Fitting a nanobody to proteic killer suppression protein

The surface this nanobody covers on proteic killer suppression protein, from Actinomycetes, spans helices, strands and loops, and mixes charged side chains with nonpolar ones.

Target sequence, possibly one domain of the protein: MCRRPALECNEIGDTLLEVLYENRKLETLCTDEQEMQRKRGDIAGRLRLRVNALRTAVTVGELATLDPLGNWHQLTGDHAGEWAGKLSGNYRILIRPEGGSDPWDAVTVTVIDIYDYH

Starting nanobody: EVQLLESGGGEVQPGGSLRLSCAASGFTVSSYITSWYRQAPGKQREWVSTIYTSGQTYYAESVKGRFTISRDNAKNTLYLQMSSLRAEDTAVYYCAKRNGGFLPPSDEIYSWGQGTLVTVKP

In silico complex, binder last:
Amino acid sequence: MCRRPALECNEIGDTLLEVLYENRKLETLCTDEQEMQRKRGDIAGRLRLRVNALRTAVTVGELATLDPLGNWHQLTGDHAGEWAGKLSGNYRILIRPEGGSDPWDAVTVTVIDIYDYH
Amino acid sequence: EVQLLESGGGEVQPGGSLRLSCAASGFTVSSYITSWYRQAPGKQREWVSTIYTSGQTYYAESVKGRFTISRDNAKNTLYLQMSSLRAEDTAVYYCAKRNGGFLPPSDEIYSWGQGTLVTVKP
């Protein structure tokens, strides 16, 4: 049974991935369709798909299965701890799995940026 | 206007310690991802450490166990506590604020300070 007010569940009662945002502007961009289209119409369709995958998943590990076109993968170097989902040839949505040494099993993520790979 | 001002650099003996400070203005340090980078003479700028808004921290392999990133929200200041310093830690240290690229157009991923020099004597 899913009675946690901060979390959502899927149709069979699994607690969905908790999705947090690094700041309010990013949250508005990712959650308000009119703002998404107005501010970033160039990537809005794909951003919607990536955000829908985040909202549907139970764990970070499910993202690759639920959203294969997102090409979700772990980053290294100065982006250590971050994962990327594809928005275009150049743009990615960046997330940080929370809570441990095994990011694959994380049940909480923070959306940290939309990043331009020039 | 975002400004980052590093301080606390200086000369230190091998094995010694220093604490670098980065006074921030124009933004709240706890609301953004912030990092330390360094650049030794003749080398490319190298990532050192990052602290996320959640407080979670990450370190380059070369500094793990020796350096600690932290912040003081009341003073709006980012810190790098350096210990067990080695000659190879000699560099100009920069703090950086990650601006992000989520609003178009984004020309700068980071805002940078001017740097503070750390010299580890032989």

Every structure and binding effect here is a model's presumably sensible estimate, not a measurement. Residues are numbered sequentially along each chain, not by an antibody scheme. Each round mutates the current lead, the best nanobody so far. The starting design has no reliable placement on the target, so its contacts are unknown.

What does Y52A do, removing an aromatic ring from the binding loop CDR2? Predicted affinity falls. The variant has no reliable placement either, so contacts cannot explain why.

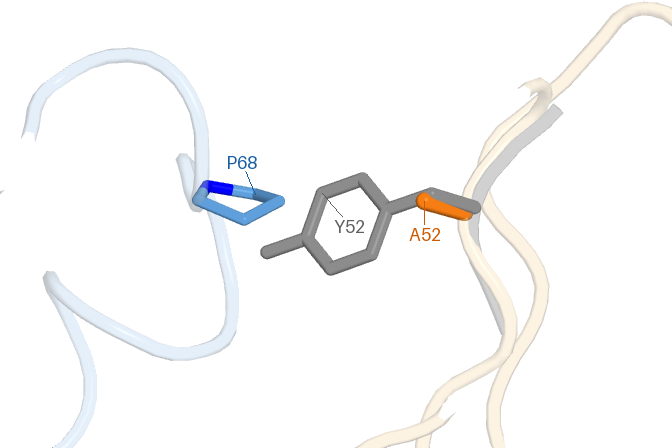
Y52A near target P68, with the old binder overlaid on the new pose, the old side chain gray, the new one orange and target residues blue. Throughout, dashed lines are the polar contacts of just the one model drawn; the text goes by what most predictions agree on, which may be fewer bonds.

How do T53L and Y58I fare, replacing two hydroxyl-bearing CDR2 residues with hydrocarbon ones? They bring a predicted loss, and the pose stays uncertain.

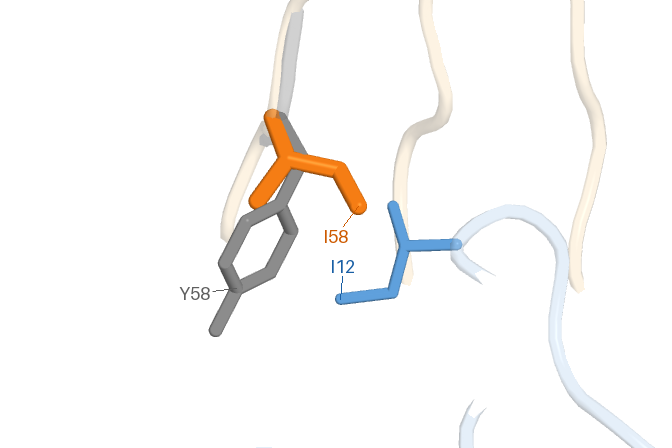
Y58I near target I12, with the old binder overlaid on the new pose.

What about T53V alone, which keeps threonine's shape but swaps its hydroxyl for a methyl? The modelled interaction gets weaker. Both replacements at 53 remove the hydroxyl, hinting that it is useful.

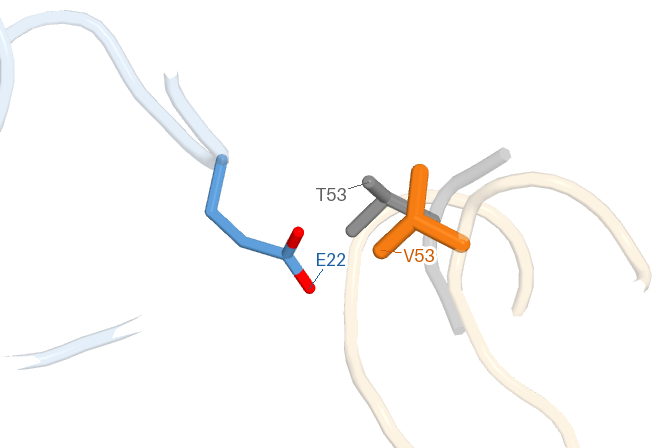
T53V beside target E22.

What follows from I33H in CDR1 and P104Q in CDR3, which add polarity and remove a rigid proline? The nanobody is less likely to bind, by the model. Neither mutation can be singled out.

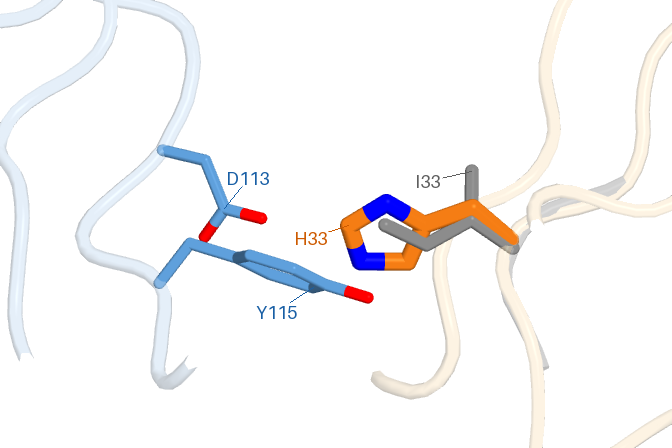
I33H near target D113 and Y115, with the old binder overlaid on the new pose.

Suppose Y52L and F102I remove aromatic rings while L103D adds a negative charge to CDR3? Predicted affinity decreases, with no trustworthy contacts to show why.

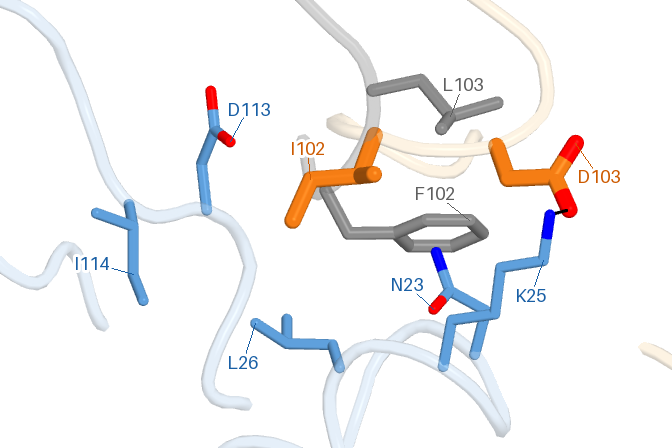
F102I and L103D near target K25, L26 and I114, with the old binder overlaid on the new pose.

What happens when Q56S shortens a CDR2 side chain and I109L moves a branch point in CDR3? Predicted affinity is about level, and the pair is not kept. A pose does emerge, with S56 grazing target E98 and L109 resting against target Y115.

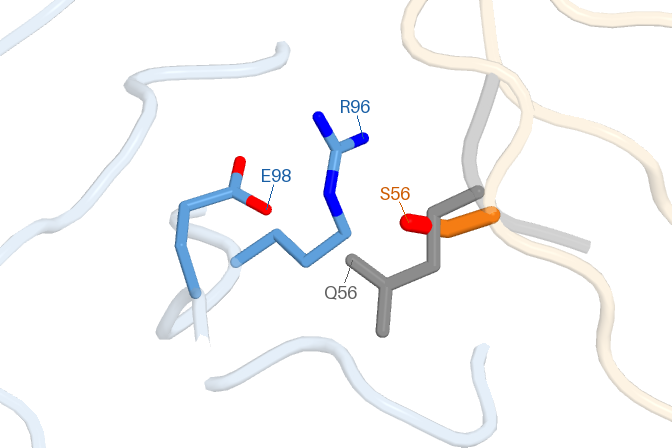
Q56S beside target R96 and E98.

How does L103D do when paired with a histidine in CDR2, Q56H? The result is a predicted loss and an unsettled pose. Both variants carrying D103 lose ground, though neither isolates it.

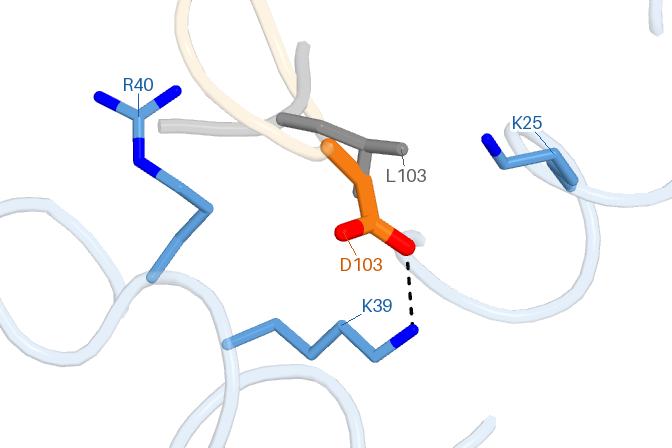
L103D beside target K25, K39 and R40.

What comes of Y52T and R98G, which remove a CDR2 ring and a CDR3 positive charge? The modelled interaction weakens, and the placement is too uncertain to supply a reason.

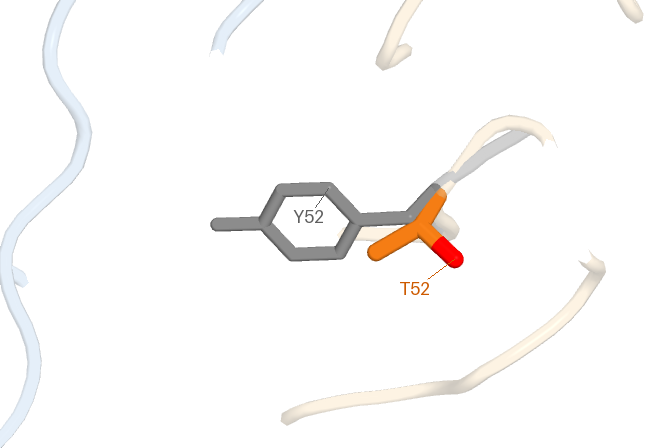
Y52T, with the old binder overlaid on the new pose and no target residue close enough to draw.

What if G101P stiffens CDR3 while L103Q and I109T make it more polar? Predicted affinity falls. No dependable pose separates the three effects.

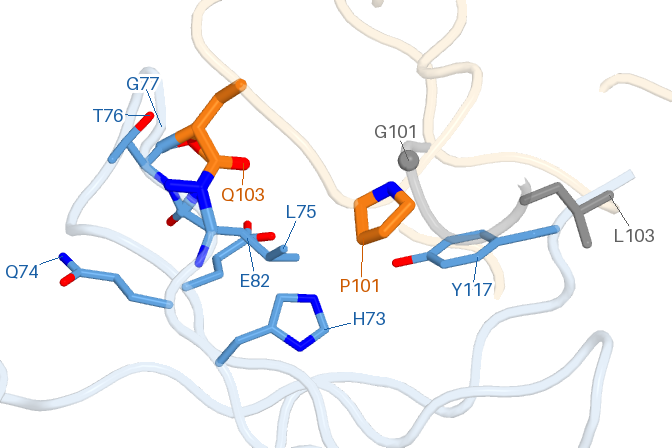
G101P and L103Q near target H73 to G77, with the old binder overlaid on the new pose.

And G101P with aromatic neighbours, F102Y and L103F? By the model, binding is less likely, and the contacts remain unresolved. Proline may not suit position 101, but it is never tested alone.

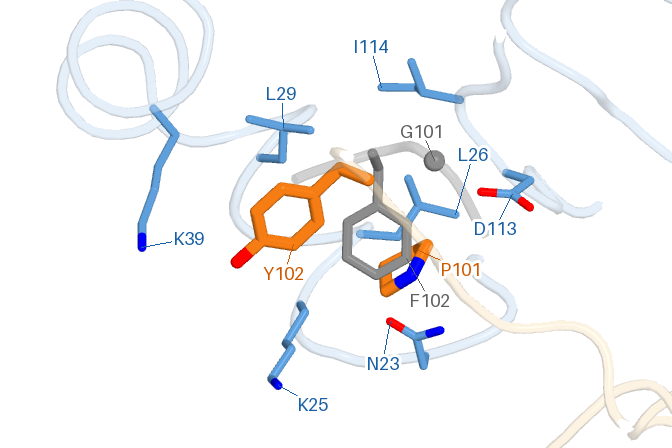
F102Y and G101P near target N23, L26, L29 and D113.

What does G100L do, giving a flexible CDR3 glycine a nonpolar side chain? Predicted affinity rises, and this becomes the current lead. The nanobody now has a defined pose, in which L100 only brushes target N23 and D113. With so little contact, the benefit may come from restricting the loop's shape.

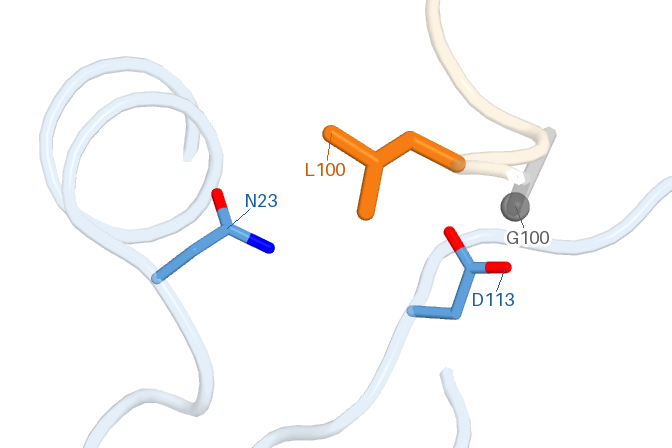
G100L beside target N23 and D113.

How do the conservative mutations Y52F and R98K fare? In the current lead, Y52 lies against target E22, E82, R96 and I112 and hydrogen bonds to E82, while R98 forms a salt bridge with that same glutamate. The predicted loss is large, and the defined pose disappears. Phenylalanine lacks the hydroxyl and lysine lacks arginine's broad charged tip, so either could loosen the hold on target E82.

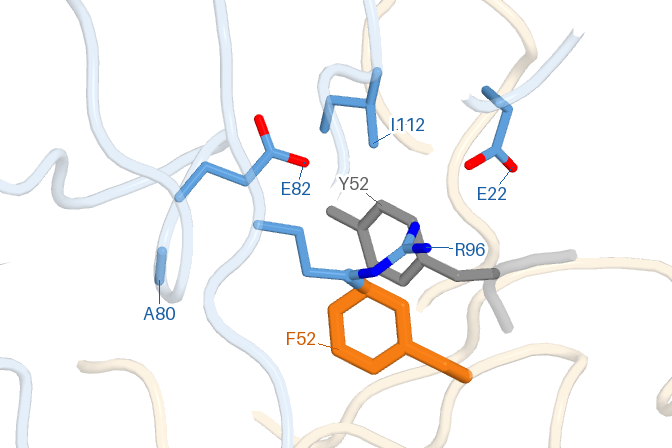
Y52F among target E22, E82, R96 and I112.

What about V29I, Q56V and N99K, one in each binding loop? V29 has no steady contact, Q56 grazes target R96 and E98, and N99 grazes target D113. The modelled interaction gets much stronger, and all three join the current lead. V56 now sits against target R96, I29 still lacks steady contact, K99 only brushes target D113, and I109 leaves target Y115. Valine may suit the arginine's hydrocarbon stem, and lysine the nearby negative charge, but the credit cannot be divided.

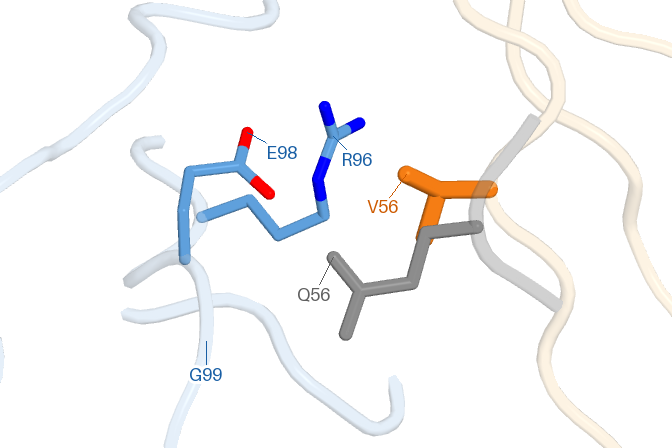
Q56V beside target R96, E98 and G99.

What do two asparagines, S54N in CDR2 and L100N in CDR3, bring? S54 lightly touches target E22 and R96, and L100 lightly touches target D113. Predicted affinity decreases sharply. N54 skims target R96 and E98, N100 skims target N23 and D113, and V56 loses its packing against target R96. That lost contact or an altered CDR3 shape could be responsible.

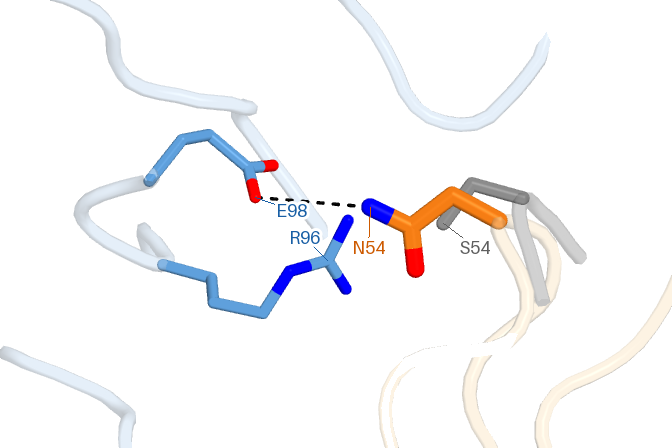
S54N beside target R96 and E98.

What if S54D alone puts a negative charge where serine grazes target E22 and R96? There is a predicted loss. D54 makes a salt bridge with target R96 but also lies close to target E22 and E98, whose repulsion probably outweighs it.

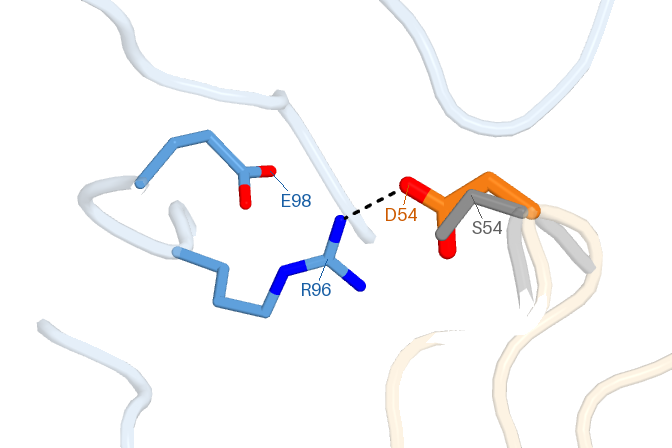
S54D beside target R96 and E98.

How does Y52H do, putting a smaller polar ring where tyrosine bonds to target E82 and contacts target E22, R96 and I112? The nanobody is far less likely to bind, by the model, and loses its reliable placement. Histidine probably cannot both fill the space and reach the glutamate, which fits the losses in every other variant lacking Y52.

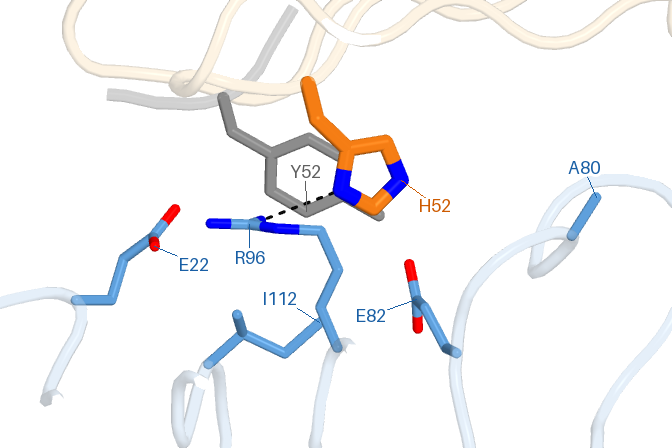
Y52H among target E22, E82, R96 and I112.

What follows from I109L and Y110D, at CDR3 positions with no steady target contact? Predicted affinity increases, and both are carried forward. Neither new residue holds a contact, but F102 gains a backbone hydrogen bond to target R40, and P104 settles against that arginine. The effect appears indirect, perhaps through a shift of the loop.

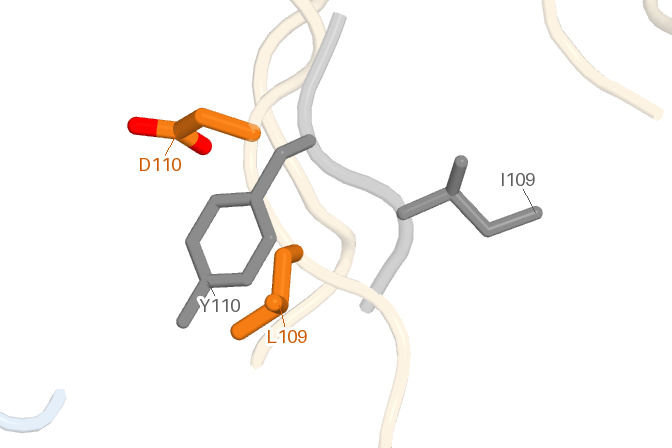
I109L and Y110D, with the old binder overlaid on the new pose and no target residue close enough to draw.

What happens when V56D and F102K put charges at two nonpolar positions? V56 rests on target R96, while F102 nestles among target N23, K25, L26, L29 and I114, with backbone hydrogen bonds to target R40 and D113. Predicted affinity falls steeply, and no reliable pose remains. Lysine probably suits the leucine and isoleucine patch poorly, and aspartate may be repelled by target E98, though the two effects are not separated.

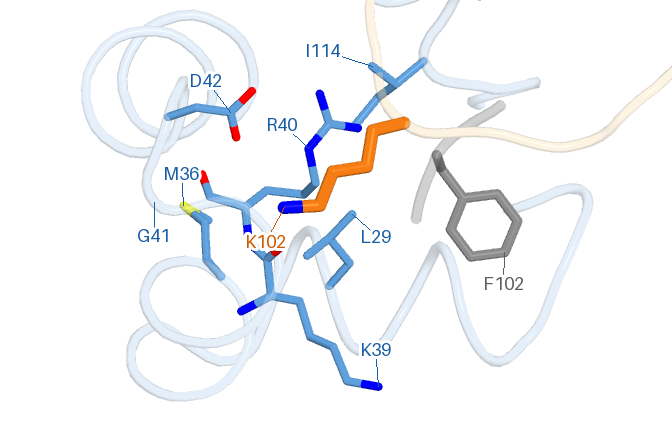
F102K near target L29, K39, R40 and I114, with the variant overlaid on the earlier pose.

The best design overall carries V29I, Q56V, N99K, G100L, I109L and Y110D, a large predicted gain over the start, with a confidently modelled interface.

Final nanobody: EVQLLESGGGEVQPGGSLRLSCAASGFTISSYITSWYRQAPGKQREWVSTIYTSGVTYYAESVKGRFTISRDNAKNTLYLQMSSLRAEDTAVYYCAKRKLGFLPPSDELDSWGQGTLVTVKP

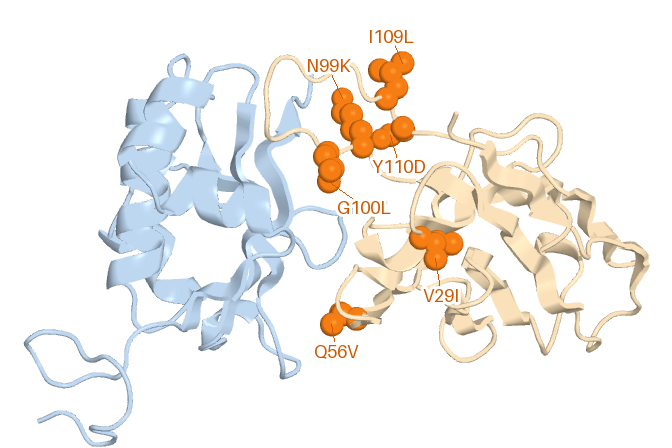
The whole final complex, with the target pale blue, the binder pale orange and side chains that differ from the start as orange spheres.

The predictions favor a binder that holds target E82 with a tyrosine at 52 and an arginine at 98. Nearby, T53 hydrogen bonds to target E22, against which I33 also rests. They favor a small, neutral serine at 54, with V56 and Y58 lying against target R96. The framework aromatics Y37 and W47 cover the target loop around D78.

In CDR3, they favor phenylalanine at 102 against target L26, L29 and I114, and glycine at 101 making a backbone bond to target D113. K99, L103 and P104 rest on target Y115, K39 and R40, respectively. Leucine at 100 and the L109 and D110 pair seem to help by shaping the loop.

The changes to avoid, by the model, are replacing Y52, removing the hydroxyl at 53 and placing an acid at 54, between the target's glutamates. Charges at 56 and 102, an acid at 103 and proline at 101 also look unfavorable, although that evidence comes only from combined mutations.